Designing a nanobody against a bacterial toxin

The nanobody covers a patch of mixed acidic, polar and nonpolar surface, where a helix and the loop after it meet a pair of strands. The target is the toxin component of a bacterial toxin-antitoxin system. The structures and binding effects described here are plausible, but all are computed rather than measured.

Target sequence: MKKPSYDLEEIKELLQGKDTRFVTRSSRQDAVKLGYAADDEMVNRILNITSKEFYKTMPAEKFPFFQDVYYTYDGTKKIYIKIQKSLTGKGVIISFKETV

Starting nanobody: QVQLVESGGGLVQAEGSLRLSCLVSGDVFVLLLVGWYRQAPGKQREFVARITVGDSTKYADSVRGRFTISKDNSKKTLYLQMGSLQPEDTAVYYCRLLYHREYWGQGTQVTVSS

The two are predicted to dock like this:
């Protein structure tokens, strides 16, 4: 299992600012299905994950970026979280969805 | 390569003012998240202030109301205006940039005499 491509604490710092983060439409839509009605609720959940929840880093399909995958739990629901940095260095939530 | 160079430090009397500058050079398009940290002798480096690309600011409680952070993206320069300085503000002040990765300056000494 490879190490994360991004420092988790730096990502968390970037995600806390509306002007230093980007939330994809699909991640927002999936987060709403899980009961996270606003971007800040999704972000607050991500602020509580740790390096121990790291699953893998993987290449993005369309750009030469890596993406870090974390698994965490909200009660009994397993959540798949995928993050990366943008071309300008913002923190990006690519995925925030229930998984099996 | 990216470099951060602080300037403006020095010796100042209590209740005085000082303006620090941090020039960012190298391949940096925008000052995404920049800030000031300080380290007094025998203490851990502590957060002072930061500003985002969108001008959102945050200050440590100990400096709120006395210090003002600002930036000029066209000049790639970060500033810290320090007022009502006290001996407790004596430290080496470091500039920090978070842009794809973390960058630090070498620091500038600020000494506040009573």
């Amino acid at each position: 299992m490879k190490k994360p491509s991004y420092d988790l604490e730096e990502i968390k710092e970037l995600l806390q600012g509306k002007d230093t983060r980007f939330v994809t439409r699909s991640s927002r839509q999936d987060a709403v299905k899980l009961g996270y009605a606003a971007d800040d609720e999704m972000v607050n959940r991500i602020l509580n994950i740790t390096s121990k929840e790291f699953y893998k880093t993987m290449p993005a399909e369309k750009f030469p970026f890596f993406q870090d995958v974390y698994y965490t739990y909200d009660g009994t629901k397993k959540i798949y979280i995928k993050i990366q940095k943008s071309l300008t260095g913002k923190g990006v939530i690519i995925s925030f969805k229930e998984t099996v | 390569q990216v470099q951060l160079v602080e300037s403006g430090g020095g010796l100042v009397q209590a209740e005085g003012s000082l303006r620090l500058s941090c020039l960012v050079s190298g391949d940096v398009f925008v000052l995404l998240l920049v800030g000031w940290y300080r380290q007094a002798p025998g203490k851990q480096r502590e957060f002072v202030a930061r500003i985002t690309v969108g001008d959102s600011t945050k200050y440590a409680d100990s400096v709120r109301g006395r210090f003002t952070i600002s930036k000029d993206n066209s000049k790639k320069t970060l500033y810290l205006q320090m007022g009502s300085l006290q001996p407790e503000d004596t430290a080496v002040y470091y500039c920090r940039l978070l842009y794809h990765r973390e960058y630090w300056g070498q620091g500038t000494q600020v000494t506040v005499s009573s």

Numbering runs sequentially along each chain, not by an antibody scheme, and residues belong to the binder unless marked as the target's. Each variant is made from the working design, the best so far, and compared with it.

In the starting nanobody, Phe29 in CDR1 has no steady contact, Val53 in CDR2 rests on target Asp19, and Tyr99 in CDR3 lies against target Thr88. What do F29P, V53S and Y99G do to binding?

Prediction: They strengthen it, and all three are carried forward. Gly99 makes a backbone hydrogen bond to target Lys85, while Ser53 only grazes target Asp19 and His100 lets go of target Leu87 and Thr88. Glycine's flexibility may help CDR3 settle against the strand, though no single edit can be credited.

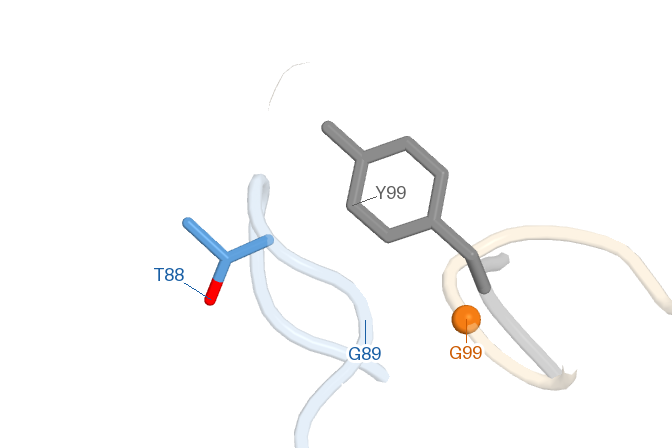
Y99G near target Thr88 and Gly89, with the old side chain gray, the new residue orange and the target's residues blue. The close-ups each come from a single predicted structure, whose polar contacts are dashed; the discussion ignores those that don't recur across predictions.

Leu32 touches target Thr20, Gly89 and Lys90, Arg96 forms a salt bridge with target Glu13, and Leu98 lies against target Glu10, Glu13 and Leu14. Relative to the working design, is the L32F, R96V, L98F variant a tighter or a looser binder?

Prediction: Much looser, with no reliable placement on the target. Two rigid rings may crowd the leucine sites, and valine cannot keep the salt bridge.

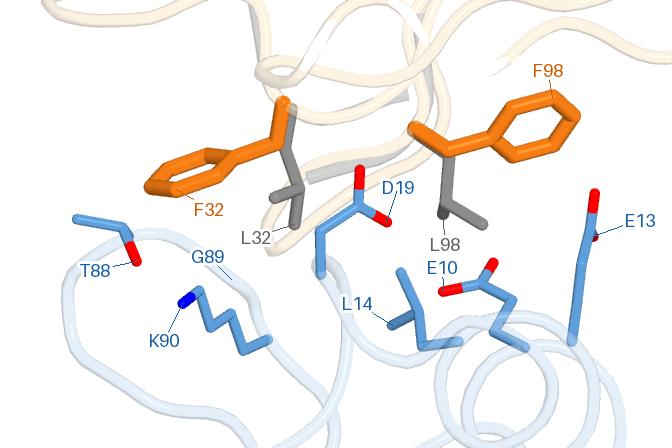
L32F and L98F laid onto the earlier pose, near target Glu10, Glu13, Leu14, Gly89 and Lys90.

Thr52 hydrogen-bonds to target Asp19 and touches target Thr20. Ser53 grazes target Asp19, and Arg101 just reaches target Lys85. In terms of binding, is the T52V, S53A, R101L variant an improvement or a regression?

Prediction: A large regression, leaving the binding position uncertain. Valine has threonine's shape without its hydroxyl, so a lost hydrogen bond is one plausible cause.

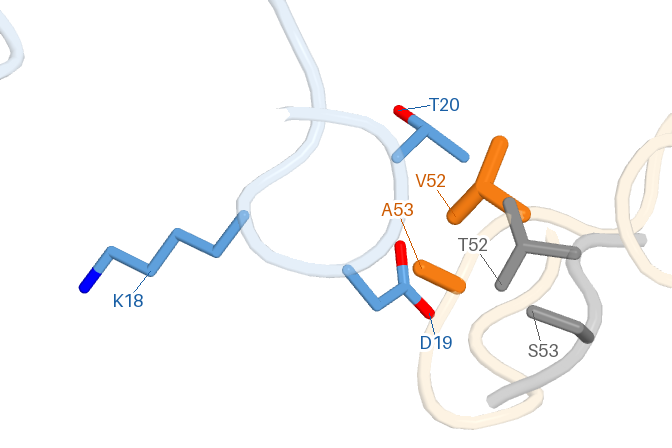
T52V and S53A laid onto the earlier pose, near target Lys18, Asp19 and Thr20.

Leu32 sits between the target's loop and strands, Leu98 rests on its helix, and Gly99 bonds to target Lys85. Are L32M, L98V and G99L likely to make the binder stickier?

Prediction: No, likely less sticky. The nanobody docks differently: Met32 meets target Glu13 and Gln16, Val98 meets target Leu14 and Thr20, and Leu99 brushes target Gln16 and Gly17. These contacts apparently fail to repay the loss of the original fit, including the backbone bond at position 99.

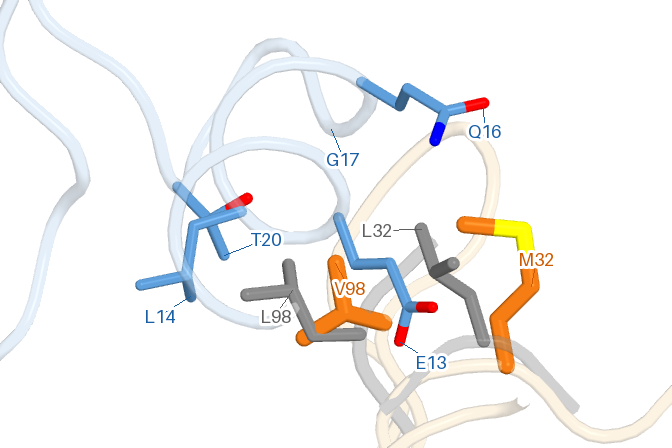
L32M and L98V, with the old binder laid onto the new pose, near target Glu13, Leu14, Gln16 and Thr20.

Val34 has no lasting contact, His100 makes a backbone hydrogen bond to target Lys85, and Glu102 sits close to target Glu10. What do V34M, H100V and E102K do to binding?

Prediction: They strengthen it, and all three join the working design. Lys102 forms a salt bridge with target Glu10, and Val100 keeps the backbone bond while nestling against target Thr88 and Gly89. Met34 stays out of contact. Turning charge repulsion into attraction probably helps, as may the added packing, but their shares cannot be separated.

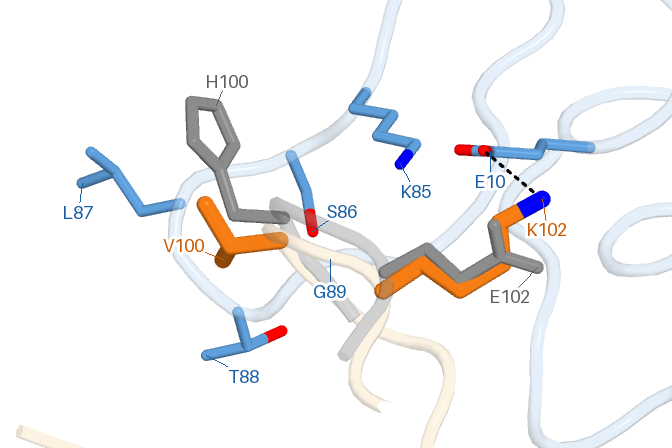
H100V and E102K near target Glu10, Lys85, Thr88 and Gly89.

Ser53 and Ser56 both skim target Asp19, while Val100 bonds to target Lys85 and touches target Thr88 and Gly89. Is the S53I, S56N, V100D variant a tighter or a looser binder than the working design?

Prediction: Far looser, with no dependable docking. Aspartate is costly to pull out of water and may be ill suited to the spot valine fills, although the CDR2 edits could also contribute.

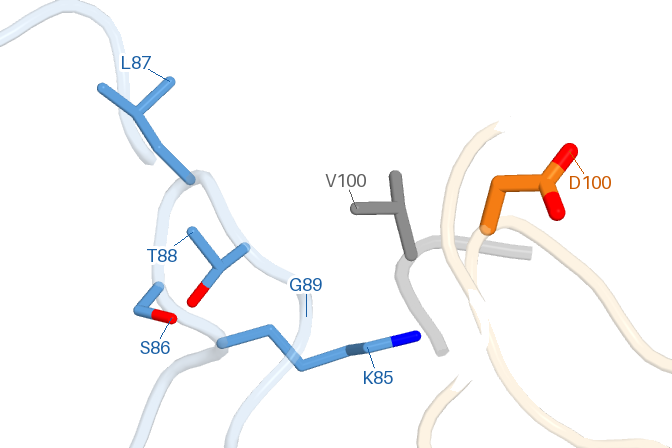
V100D beside target Lys85 through Gly89.

Leu32 now lies among target Leu14, Thr20, Gly89 and Lys90. Gly54 makes a backbone hydrogen bond to target Asp19, and Arg96 pairs with target Glu13. For binding, is the L32S, G54I, R96E variant an improvement or a regression?

Prediction: A severe regression, and the contacts cannot be assigned. Each edit is suspect: serine gives up nonpolar bulk, isoleucine restricts the CDR2 backbone, and glutamate would face another negative charge.

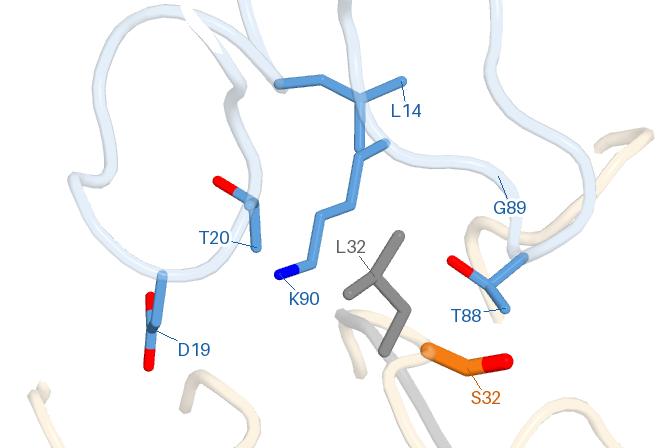
L32S laid onto the earlier pose, near target Leu14, Thr20, Gly89 and Lys90.

Leu98 rests on Glu10, Glu13 and Leu14 of the target's helix. Is L98Y alone likely to make the binder stickier?

Prediction: No, likely much less sticky, with no convincing bound arrangement. This lone edit marks position 98 as sensitive. Tyrosine's long, flat ring probably does not fit where leucine does.

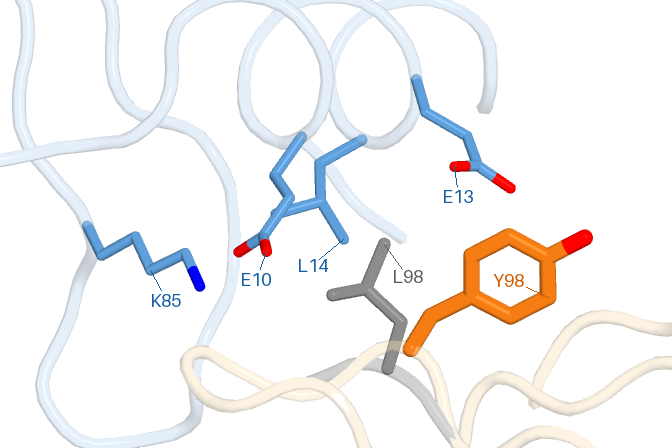
L98Y laid onto the earlier pose, near target Glu10, Glu13, Leu14 and Lys85.

The working design still has Leu98 against those three helix residues. What does L98H do to binding?

Prediction: It weakens binding greatly, again without a trustworthy placement. Histidine is smaller than tyrosine, so length is unlikely to be the whole problem. Target Leu14 and the carbon stems of the two glutamates seem to prefer a nonpolar partner of leucine's shape.

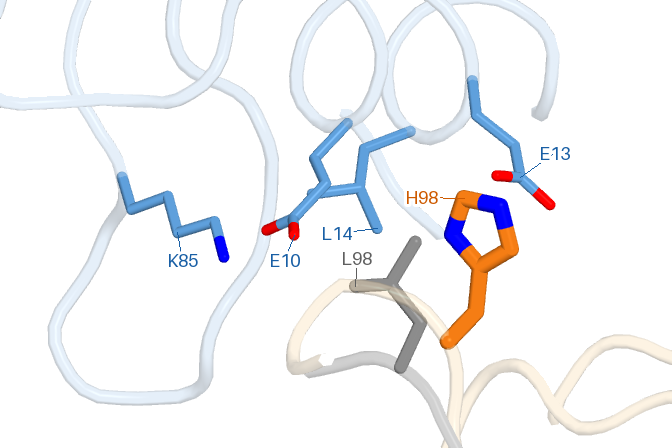
L98H laid onto the earlier pose, near target Glu10, Glu13, Leu14 and Lys85.

Arg96 and Lys102 form salt bridges with target Glu13 and Glu10 respectively, and Val100 leans on target Thr88 and Gly89. Is the R96Y, V100Y, K102M variant a tighter or a looser binder?

Prediction: Much looser, with its orientation unresolved. Both positive charges disappear while a large ring replaces a compact valine. Lost attraction or crowding could be responsible, and this variant cannot distinguish them.

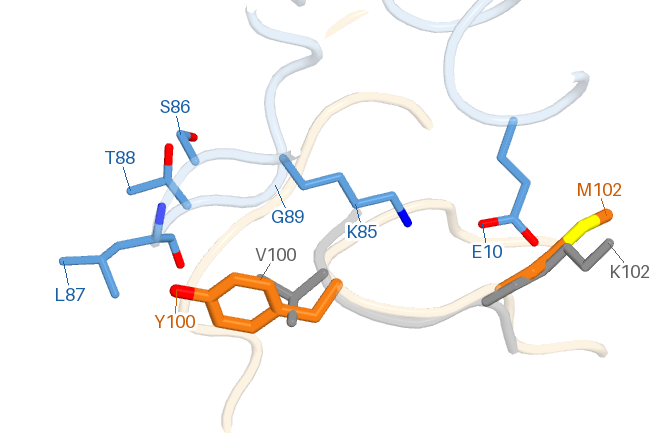
V100Y and K102M laid onto the earlier pose, near target Glu10, Lys85, Thr88 and Gly89.

Leu32 touches target Leu14, Thr20, Gly89 and Lys90, Gly54 bonds to target Asp19, and Arg96 pairs with target Glu13. Is the L32F, G54A, R96L variant an improvement or a regression in binding?

Prediction: A large regression, with no clear binding mode. Phenylalanine may be too bulky, alanine may disturb the glycine's backbone geometry, and leucine offers the target glutamate no polar partner.

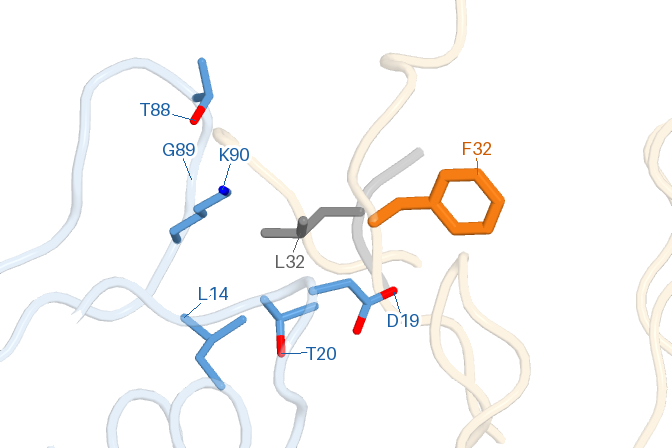
L32F near target Leu14, Thr20, Gly89 and Lys90.

Thr52 hydrogen-bonds to target Asp19, Leu98 covers part of the target's helix, and Val100 lies along its strands. Are T52N, L98K and V100D likely to make the binder stickier?

Prediction: No, likely far less sticky, and no credible complex emerges. Placing charges at two nonpolar packing positions is a probable cost, even with target glutamates near the lysine. Asparagine may also miss threonine's bonding geometry.

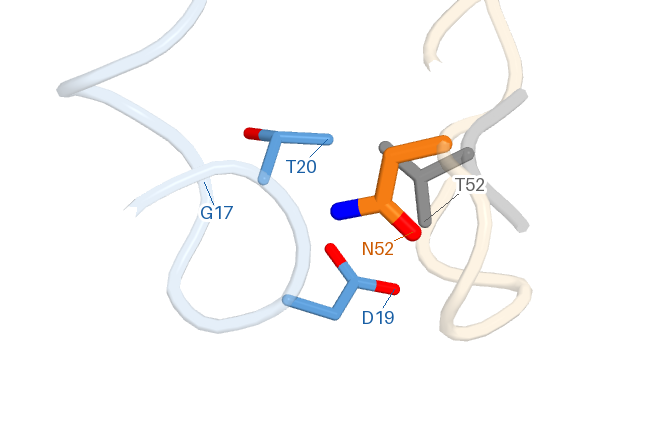
T52N laid onto the earlier pose, near target Gly17, Asp19 and Thr20.

Leu32 and Val100 both touch target Gly89, and Gly99 and Val100 make backbone hydrogen bonds to target Lys85. What do L32S, G99E and V100T do to binding?

Prediction: They weaken it sharply, leaving the docking in doubt. Hydroxyl groups probably substitute poorly for nonpolar packing here, and glutamate may not adopt the backbone shape that glycine allows.

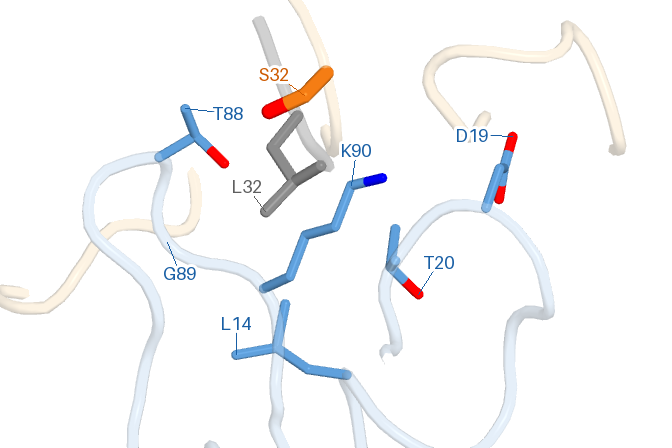
L32S laid onto the earlier pose, near target Leu14, Thr20, Thr88, Gly89 and Lys90.

Arg96 holds its salt bridge with target Glu13. Relative to the working design, is the R96Y variant a tighter or a looser binder?

Prediction: Tighter, and the edit is carried forward. Tyr96 both hydrogen-bonds to target Glu13 and lies against it, which may be worth more than the charge pair. Elsewhere, Lys58 gains a hydrogen bond to target Gln16, while Lys102 loses its salt bridge but still touches target Glu10. The earlier setback involving R96Y therefore probably comes from V100Y, K102M or the combination.

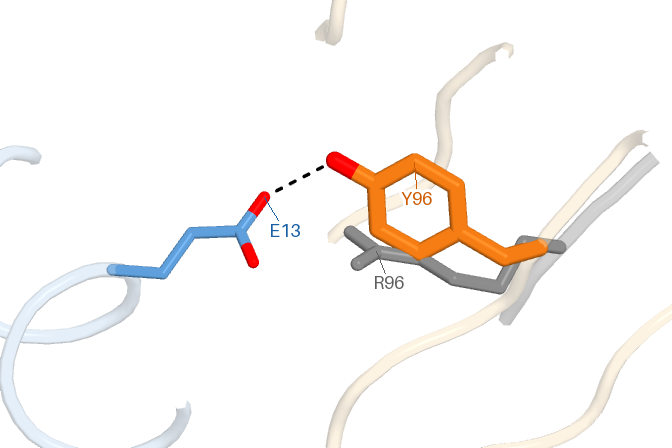
R96Y beside target Glu13.

Leu33 rests against target Glu13, while Ser53 and Asp55 make only glancing contact with target Asp19. In terms of binding, is the L33R, S53H, D55K variant an improvement or a regression?

Prediction: A major regression, with no reliable fit. Adding positive charge near acidic residues is not sufficient. Arginine may spoil the packing that leucine supplies, or the larger side chains may distort CDR2.

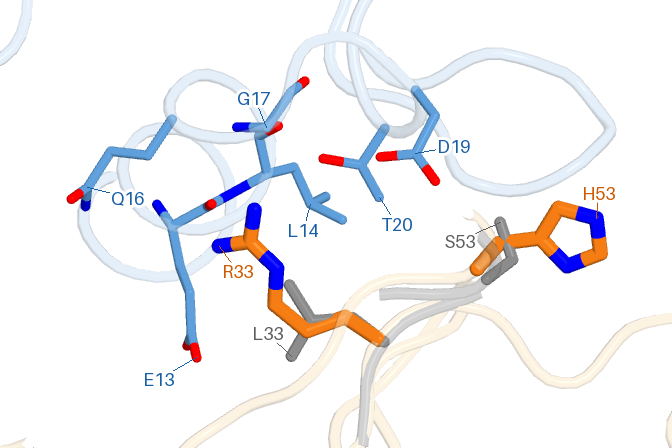
L33R and S53H laid onto the earlier pose, near target Glu13, Leu14, Asp19 and Thr20.

Ser53 brushes target Asp19, Tyr96 bonds to target Glu13, and Leu98 meets target Glu10, Glu13 and Leu14. Are S53G, Y96R and L98I likely to make the binder stickier?

Prediction: No, likely much less sticky, with its position poorly defined. Restoring arginine undoes a gain, but earlier designs dock with Arg96, so the other edits probably contribute. Isoleucine branches closer to the backbone than leucine, and glycine may loosen CDR2.

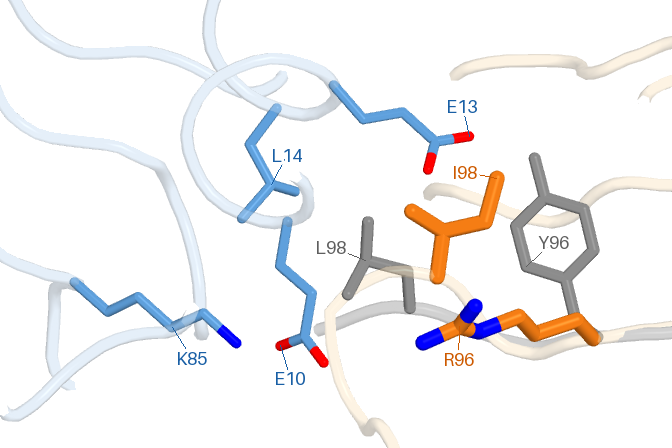
L98I and Y96R laid onto the earlier pose, near target Glu10, Glu13, Leu14 and Lys85.

Thr52 hydrogen-bonds to target Asp19 and sits snugly against target Asp19 and Thr20. What does T52S do to binding?

Prediction: It weakens binding, so Thr52 stays. Ser52 keeps the hydrogen bond but loses the packing, suggesting that threonine's methyl group matters. New contacts, from Leu33 to target Leu14 and Thr20 and from Arg50 to target Glu13, apparently do not compensate.

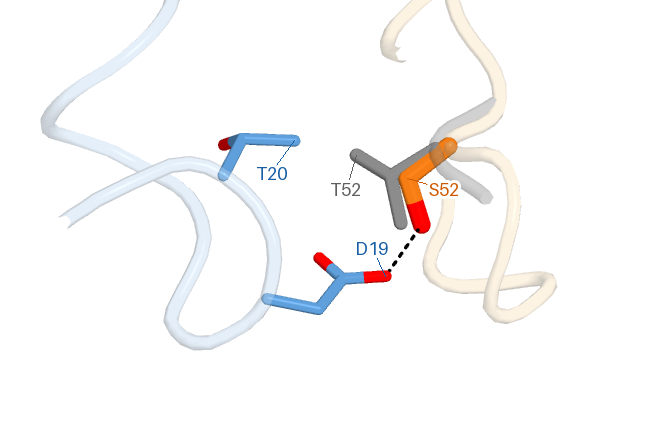
T52S beside target Asp19 and Thr20.

The best design overall carries F29P, V34M, V53S, R96Y, Y99G, H100V and E102K. It is predicted to bind far better than the start, with a confidently modelled interface.

Final nanobody: QVQLVESGGGLVQAEGSLRLSCLVSGDVPVLLLMGWYRQAPGKQREFVARITSGDSTKYADSVRGRFTISKDNSKKTLYLQMGSLQPEDTAVYYCYLLGVRKYWGQGTQVTVSS

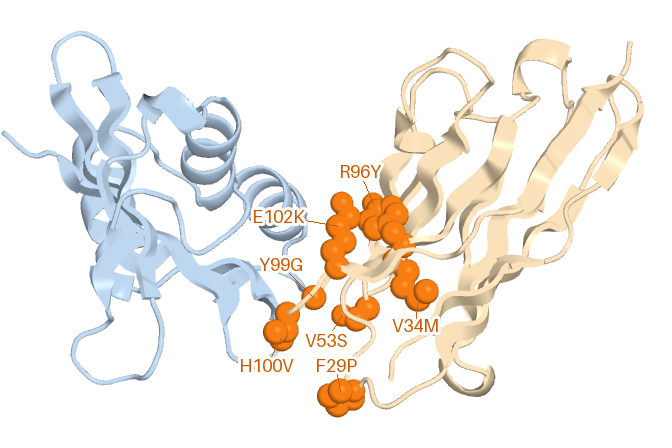
The final complex, with the target pale blue, the binder pale orange and the side chains that differ from the start as orange spheres.

Against this target, the predictions favor a closely fitted nonpolar center: Leu32 and Leu98 around target Leu14, Leu33 against target Glu13, and a compact Val100 on target Thr88 and Gly89. Around it, they favor backbone hydrogen bonds from Gly54 to target Asp19 and from Gly99 and Val100 to target Lys85. Side chains that both bond and pack do well, namely Thr52 at target Asp19 and Thr20, and Tyr96 at target Glu13. Lys58 reaches target Gln16, and lysine appears preferable to glutamate at position 102, beside target Glu10.

The clearest evidence comes from single edits, which favor leucine over tyrosine or histidine at 98, threonine over serine at 52, and tyrosine over arginine at 96. With less certainty, because the edits come in groups, the predictions also discourage replacing Leu32 or Leu33, adding side chains at Gly54 or Gly99, and putting a charged, polar or bulky residue at 100.